Side-chain replacements in a minibinder against a Pseudoxanthomonas helix-turn-helix protein

The target is a helix-turn-helix protein from an unclassified Pseudoxanthomonas, or possibly one domain of it: MADEREKFAQRLVHAMQQAGYEPRPIVLFHLFNAKYRGSSVTFQTVSRWLRGRALPEQDKLQVMADLLGVEPHALRFGVSARSRVAETRPPWPAGAGSRERQVVEAFLQLPPKKRELVGELVKALSDSA

The starting design is a minibinder of 89 residues: STEELKERAKELFRKLFAAMEKNGFSVVEIYAFGQLLKSTKSEETKVKLLKIMVRYVGLKFTDEQIRIMAKNVKEGFQDYLDREERKLQ

Predicted starting complex, target first:
């Protein structure tokens, strides 16, 4: 049980790093609660997940997997060679496209002035390539 | 000195992030901007991104101040995350 919680925390830290996030409780706390539609989790709850002191319930696991662009099963239990090969058709490429979809959805929800700002930032980045 | 410039960058980022909050940016949005700056390799691109945001939130920073920020993004962003974490502990 304790070993399972520690391994989950290690995978969670790794998934955050792979998604480009610092694996700190404050980062996950804000990302999770911005996406989760249920009652907000506490900072202590998120800290326990990252420190290997607790496992998330299934609905919370699914939200974390989605925001980090990974499969929930891989996050909870780890990836096997068979899982990677045998992954069937999600209606959307699981993990690989989830991050881009989240960006587009967030962009479309921005107020018009912020949408214009984001466009200017993207243009500056694309022009420097 | 290098440490003086890092401390000055932290103060400039504090002003920027505070102004972003006043302009309705959430912590997630501020985090996203900080991560964008960190992931950008070109100092000149960081300068462009900072000038765009500074102008948007109504601050008047000099080119020298912007370059100090661009050179010390890691320190300024880590300082922000540390401060936000303290609010929740």
């Amino acid at each position: 049980m304790a070993d399972e919680r520690e391994k989950f925390a290690q995978r969670l830290v790794h998934a955050m790093q792979q998604a480009g996030y610092e694996p700190r409780p404050i980062v996950l706390f804000h990302l999770f609660n911005a996406k989760y539609r249920g009652s907000s989790v506490t900072f202590q709850t998120v800290s326990r997940w990252l420190r290997g002191r607790a496992l998330p319930e299934q609905d919370k696991l699914q939200v974390m997997a989605d925001l980090l662009g990974v499969e929930p099963h891989a996050l909870r239990f780890g990836v096997s060679a068979r899982s990677r090969v045998a992954e069937t058709r999600p209606p959307w490429p699981a993990g690989a496209g989830s991050r881009e979809r989240q960006v587009v959805e967030a962009f479309l929800q921005l107020p018009p002035k912020k949408r214009e700002l984001v466009g200017e930032l993207v243009k500056a980045l694309s022009d420097s390539a | 000195s290098t440490e003086e410039l890092k401390e000055r960058a932290k103060e400039l980022f504090r002003k920027l992030f505070a102004a972003m909050e006043k302009n309705g940016f959430s912590v997630v949005e501020i985090y996203a901007f900080g991560q964008l700056l960190k992931s950008t390799k070109s100092e000149e691109t960081k300068v462009k991104l900072l000038k765009i945001m500074v102008r948007y939130v109504g601050l008047k920073f000099t080119d020298e101040q912007i370059r100090i920020m661009a050179k010390n993004v890691k320190e300024g962003f880590q300082d922000y995350l540390d401060r936000e974490e303290r609010k929740l502990q």

The site spans two stretches of the target. One combines a loop carrying G20, Y21, E22 and R24 with a helical surface that includes I26, V27, F29, H30 and F43; it meets binder helices 2 and 4. The other is a helix where L117, L121 and L125 lie beside the charged K113, K114 and E120; it mainly meets binder helices 2 and 3.

Every structure here, and every verdict on whether binding improves, declines or holds, is computed rather than measured. Each round alters the reference, meaning the best design so far, and is judged against it.

Round 1. Problem: Should the L88Y variant be considered a downgrade from the starting design? Solution: No, it is a predicted upgrade. Leucine 88, on binder helix 4, rests against target I26, F29 and F43. Tyrosine keeps these partners and also reaches target H30, so its ring probably covers this largely aromatic patch more fully. Meanwhile binder Y31 trades target Y21 for H30. L88Y enters the reference.

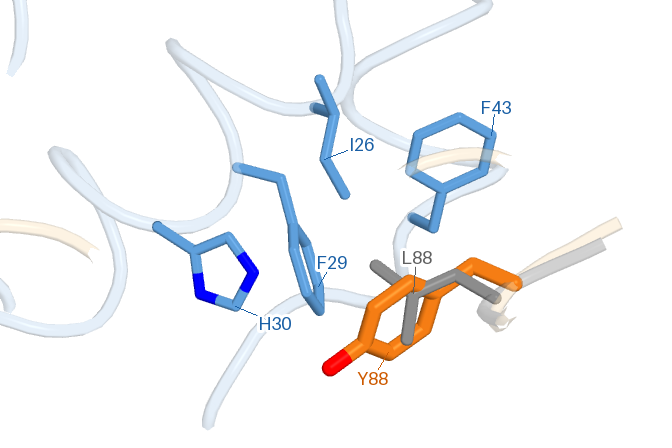
L88Y, with the old side chain in gray, the new one in orange, and target I26, F29, H30 and F43 in blue. Only one of the repeated predictions is pictured each time, with dashes for its possible hydrogen bonds; only those that persist from model to model count as bonds in the text.

Round 2. Problem: Is Q35S a gain, a loss or neutral for binding? Solution: Neutral, by prediction. Glutamine 35, on binder helix 2, hydrogen-bonds to the backbone of target G20, which the shorter serine only grazes. Either that bond is worth little, or a new one between binder Y31 and target H30 compensates. The reference keeps Q35.

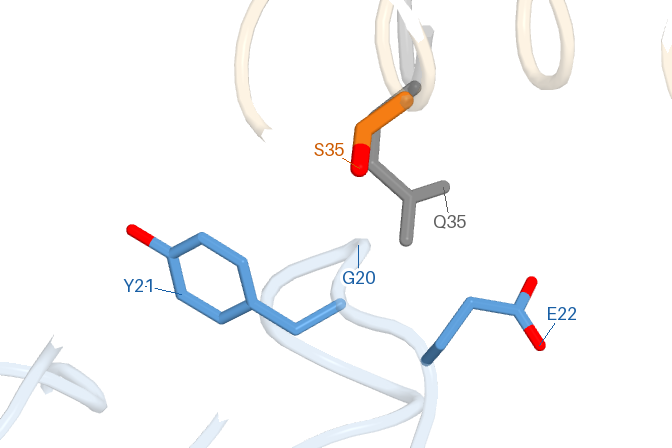
Q35S beside target G20, Y21 and E22.

Round 3. Problem: Would K38Y with I52K be a step backward? Solution: Yes, modelled binding worsens. On binder helix 2, tyrosine gives up the salt bridge from K38 to target E22. On helix 3, lysine keeps the contacts of I52 with target E120 and L121, but brings a charge next to that leucine. Binder V28 also loses target L31. Either replacement could be responsible, and neither is kept.

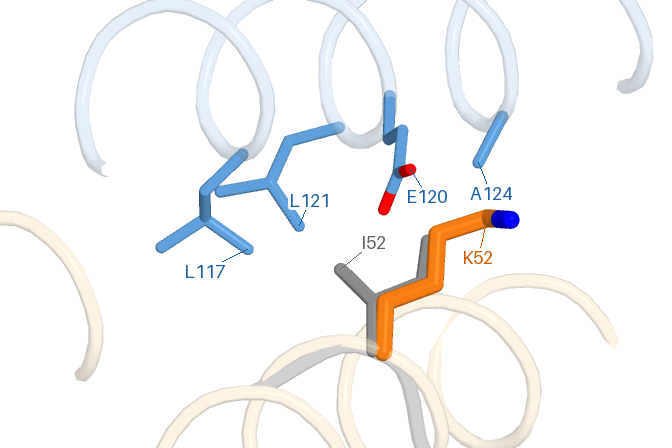
I52K among target L117, E120, L121 and A124.

Round 4. Problem: What happens to affinity when Y31W is introduced? Solution: Predicted affinity falls. Tyrosine 31, on binder helix 2, lies against target V27 and H30. Tryptophan holds on to target V27 but exchanges H30 for Y21, which suggests that the larger ring sits less comfortably here. The reference stands.

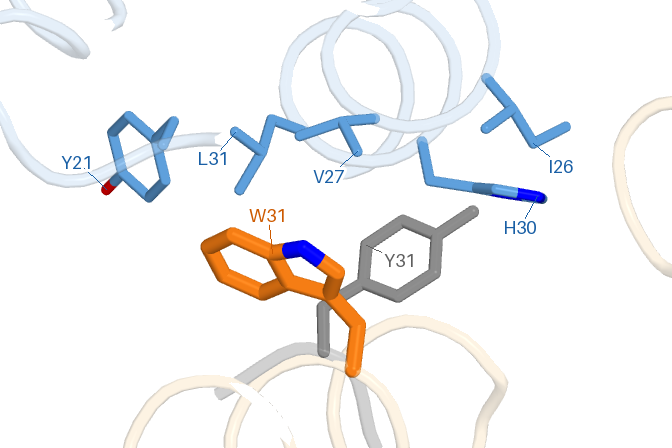
Y31W with target Y21, I26, V27, H30 and L31.

Round 5. Problem: Does the Y31I variant gain or lose affinity? Solution: It is predicted to gain a great deal. Isoleucine touches target V27 and H30 just as tyrosine does, and binder E84 now settles against H30 too. A compact, branched hydrophobic group plausibly fits better than either ring and lets its neighbours draw closer. Y31I joins the reference.

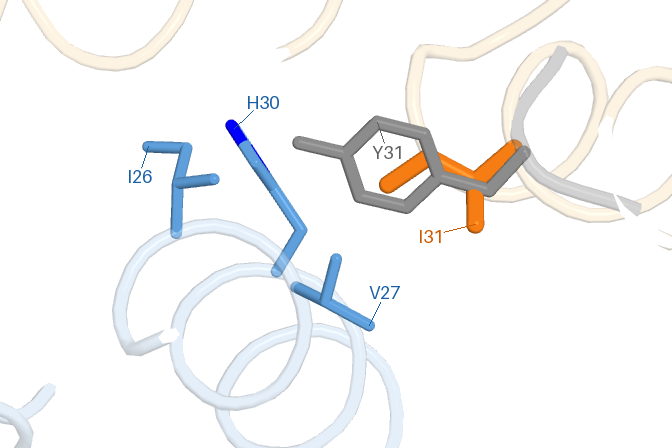
Y31I facing target I26, V27 and H30.

Round 6. Problem: Which label suits Y88F: beneficial, detrimental or neutral? Solution: Neutral, as computed. Phenylalanine preserves the contacts with target I26, F29, H30 and F43, and a backbone hydrogen bond to target Q44 appears. The advantage of tyrosine over leucine therefore seems to lie in the ring, with little owed to the hydroxyl. The reference retains Y88.

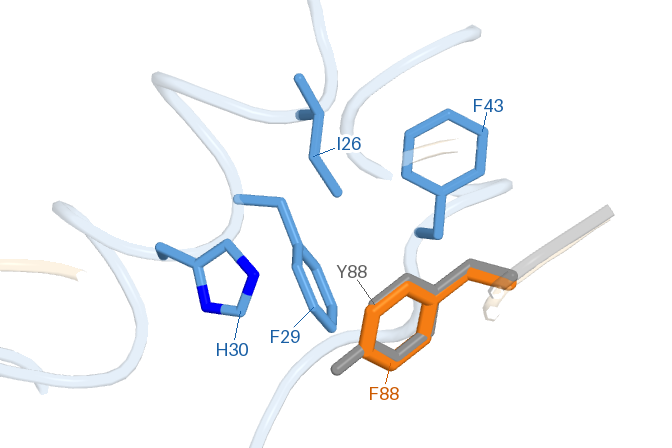
Y88F against target I26, F29, H30 and F43.

Round 7. Problem: Does L36F with Q78N count as a downgrade from the reference? Solution: Yes, a predicted downgrade. Leucine 36, on binder helix 2, nestles against target L125, while phenylalanine hardly meets it despite being larger. Glutamine 78, on helix 4, hydrogen-bonds to target E22 and R24; asparagine, a carbon shorter, loses those bonds. We cannot divide the cost between the replacements, and both are dropped.

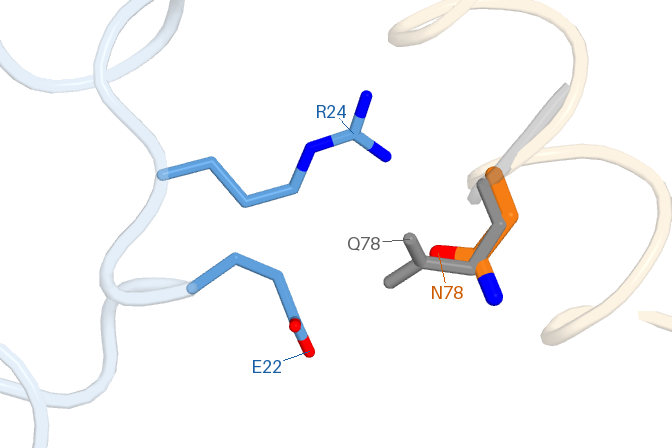
Q78N near target E22 and R24.

Round 8. Problem: How should we label V28F: gain, loss or neutral? Solution: A large loss in predicted binding. Valine 28, on binder helix 2, sits against target H30 and L31. Phenylalanine extends to target A34 as well, but binder E84 and Y88 both lose hold of H30. The ring probably crowds that histidine, so an added contact comes at the expense of established ones. The reference keeps V28.

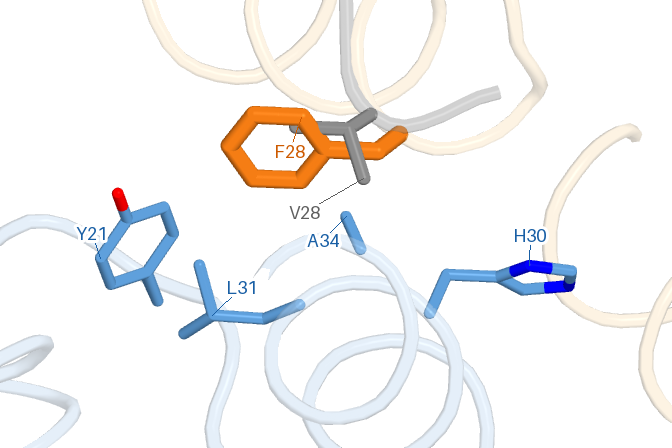
V28F amid target Y21, H30, L31 and A34.

Round 9. Problem: Would I31T with K38F set this binder back? Solution: Yes, computed binding worsens sharply. Threonine is branched like isoleucine, but smaller and polar. It keeps target V27 and loses H30, which also parts from binder E84. Phenylalanine, being uncharged, forfeits the salt bridge from binder K38 to target E22. Both changes may contribute, and the reference is unchanged.

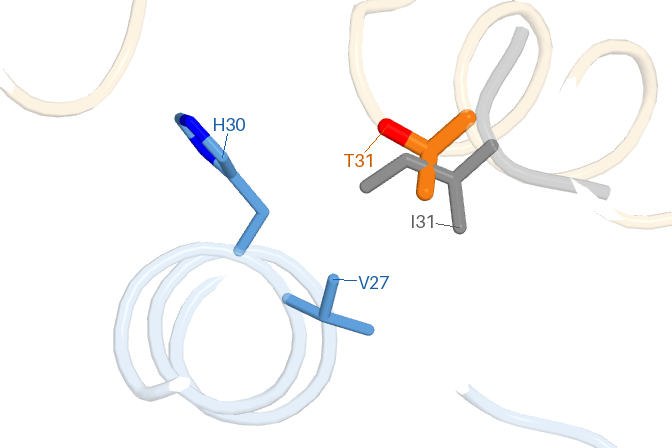
I31T beside target V27 and H30.

Round 10. Problem: What does Q35M do to affinity? Solution: Affinity is expected to fall. Methionine stays against target Y21 but cannot reproduce glutamine's hydrogen bond to the backbone of target G20. Serine sheds that bond without penalty in round 2, so its absence is an incomplete explanation. Perhaps a long nonpolar chain is poorly suited to the polar backbone of this loop. Q35M is set aside.

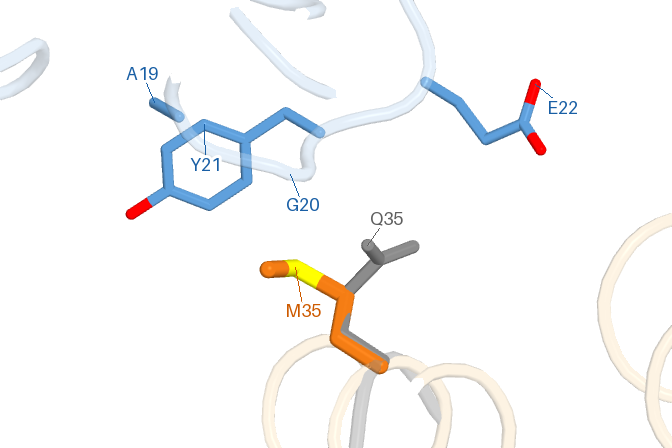
Q35M alongside target A19, G20, Y21 and E22.

Round 11. Problem: Does F33A gain or lose affinity for the target? Solution: Neither; predicted affinity is about the same. Phenylalanine 33, on binder helix 2, only brushes target L121 in the reference, and alanine makes no lasting contact. Binder M53 shifts from target L117 to L121. The ring appears dispensable, but with nothing gained the reference stays.

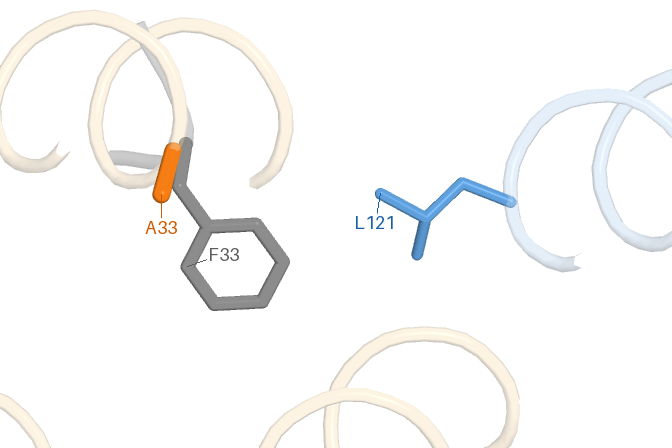
F33A near target L121.

Round 12. Problem: Is E85K beneficial, detrimental or neutral? Solution: Detrimental, in the prediction. Glutamate 85, on binder helix 4, forms a salt bridge with target R24 and leans on I26 and F43. Lysine preserves the nonpolar contacts but puts a positive charge beside the arginine. Exchanging attraction for repulsion is the likely cost, and the reference keeps E85.

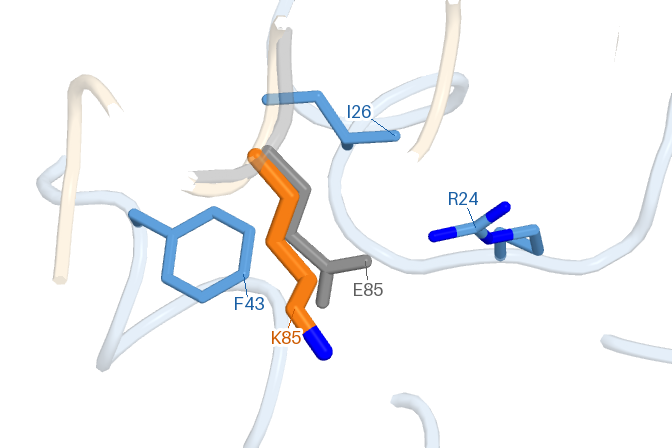
E85K with target R24, I26 and F43.

Round 13. Problem: Should we regard Y56S with Y88N as a downgrade? Solution: Yes, the prediction is a downgrade. Tyrosine 56, on binder helix 3, spans target K113 and L117, whereas serine reaches only L117. Asparagine 88 loses target H30, although binder Q89 picks up target F43. Each replacement swaps a ring for a small polar group and presumably covers less surface, but their effects cannot be separated. Neither is carried forward.

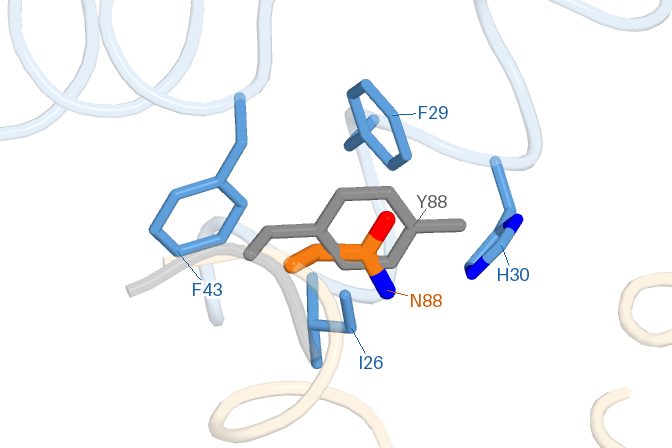
Y88N facing target I26, F29, H30 and F43.

Round 14. Problem: Is Q35S with Y56H a gain, a loss or neutral? Solution: A predicted gain. Serine 35 gives up the hydrogen bond to target G20 and most of the contact with Y21. Histidine 56 keeps target K113 and L117 using a smaller polar ring. The neutral result for Q35S in round 2 points toward Y56H, but that comparison uses an earlier reference, and the contacts do not explain the improvement. Both replacements enter the reference.

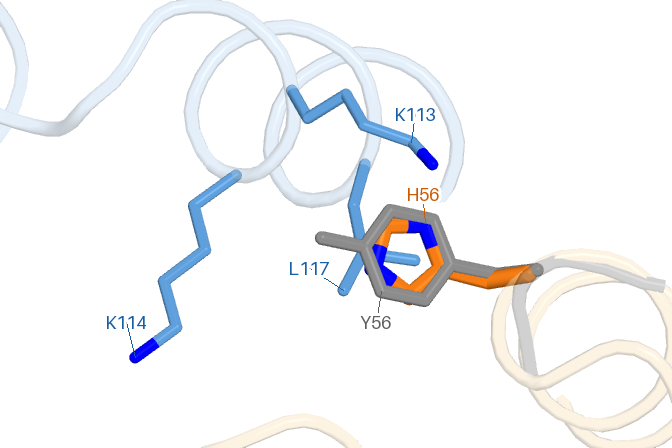
Y56H beside target K113, K114 and L117.

Round 15. Problem: Would G24A be a step backward? Solution: No, the prediction is more like standing still. Glycine 24, in a binder loop, has only a faint contact with target K114 in the reference. With alanine, the backbone hydrogen-bonds to that lysine, but such a bond may add little where water competes for it. The reference keeps G24.

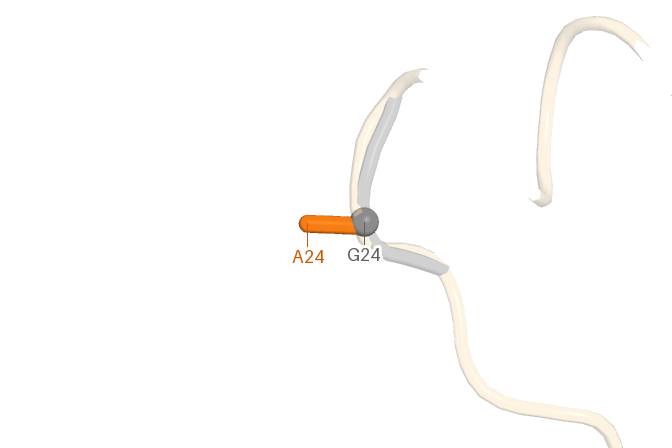
G24A, with no target residue close enough to be drawn.

Round 16. Problem: What happens to affinity when L36Y and L81A come together? Solution: Computed affinity falls steeply. Tyrosine 36 loses the leucine's contact with target L125. Leucine 81, on binder helix 4, lies among target E22, R24, I26 and V27, and alanine retains only R24. Binder V28 also loses target L31. New contacts from binder S35 to target Y21 and from binder F77 to target V27 fail to compensate. Poorer hydrophobic packing on both stretches is the probable cause, in unknown shares. The reference stands.

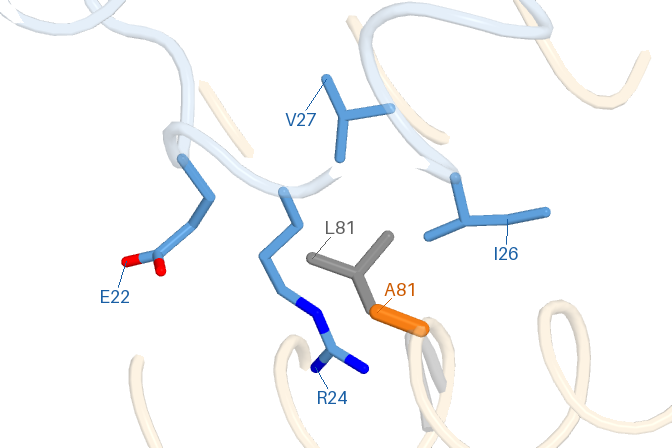
L81A among target E22, R24, I26 and V27.

Round 17. Problem: Does S35R with Y88L gain or lose affinity? Solution: It is predicted to lose affinity. Arginine 35 lies along target G20 and Y21, hydrogen-bonding to Y21 and the backbone of A19. Leucine 88, however, gives up target H30 and the backbone bond to Q44. Binder I31 and E84 also lose interactions with target H30, and binder K38 fits less closely against target E22. Round 1 makes Y88L a likely contributor, though the arginine may share the cost. Neither is kept.

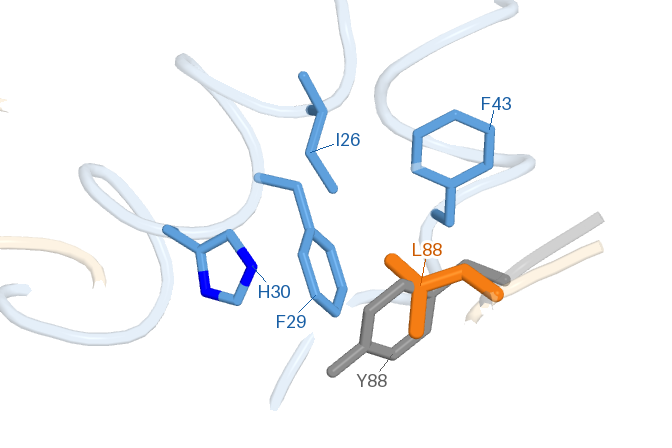
Y88L against target I26, F29, H30 and F43.

Round 18. Problem: On the present reference, is E85K beneficial, detrimental or neutral? Solution: Again detrimental, as modelled. Lysine still touches target I26 and F43, and the salt bridge to target R24 disappears. This time no close approach of like charges is seen, so losing the attraction may be enough by itself. The reference retains E85.

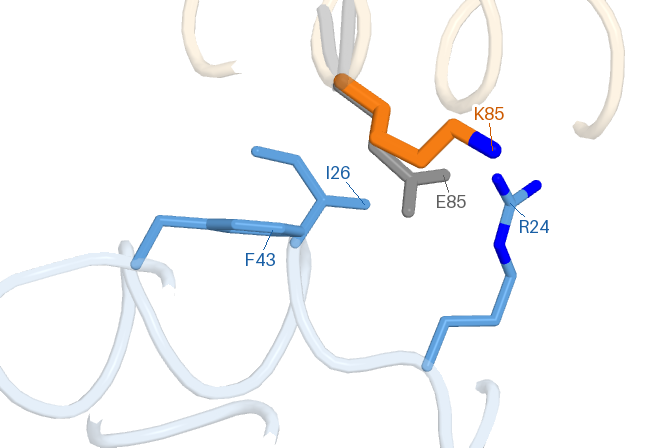
E85K beside target R24, I26 and F43.

Round 19. Problem: Should E11R be considered a downgrade? Solution: No, it is predicted to be essentially a lateral move. Position 11 lies on binder helix 1, where neither glutamate nor arginine makes a persistent contact with the target. That probably explains why a charge reversal is tolerated here and costly at position 85. The reference is unchanged.

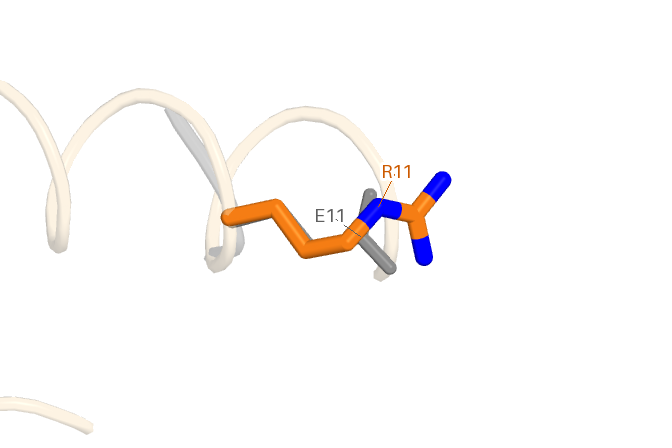
E11R, with no target residue near enough to be shown.

The best design overall carries Y31I, Q35S, Y56H and L88Y, and is predicted to bind far better than the start, with a confidently modelled interface: STEELKERAKELFRKLFAAMEKNGFSVVEIIAFGSLLKSTKSEETKVKLLKIMVRHVGLKFTDEQIRIMAKNVKEGFQDYLDREERKYQ

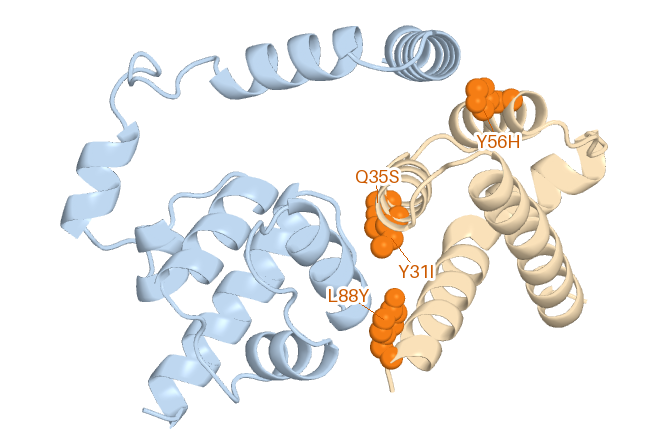
The whole final complex, with the target in pale blue, the binder in pale orange, and side chains that differ from the start as orange spheres.

What, then, does this target want from a binder? Around target V27 and H30, the predictions favor compact hydrophobic side chains: valine at binder position 28 and isoleucine at 31. Over target I26, F29, H30 and F43 they favor an aromatic ring at binder position 88, either tyrosine or phenylalanine. Opposite target R24, they favor the negative charge of binder E85.

Evidence from paired replacements is less direct, but it supports leucines at binder positions 36 and 81, isoleucine at 52, lysine at 38 facing target E22, glutamine at 78 for its reach, and histidine at 56 together with serine at 35. Binder F25, L49 and M53 cover the target's row of leucines, while binder E29, R55 and D82 supply salt bridges, though none of these is varied here.

The predictions argue against bulky rings at binder positions 28 and 31, methionine at 35 and a positive charge at 85, and more tentatively against rings at 36 and 38. Above all, they favor side chains that fit without displacing their neighbours, especially around target H30.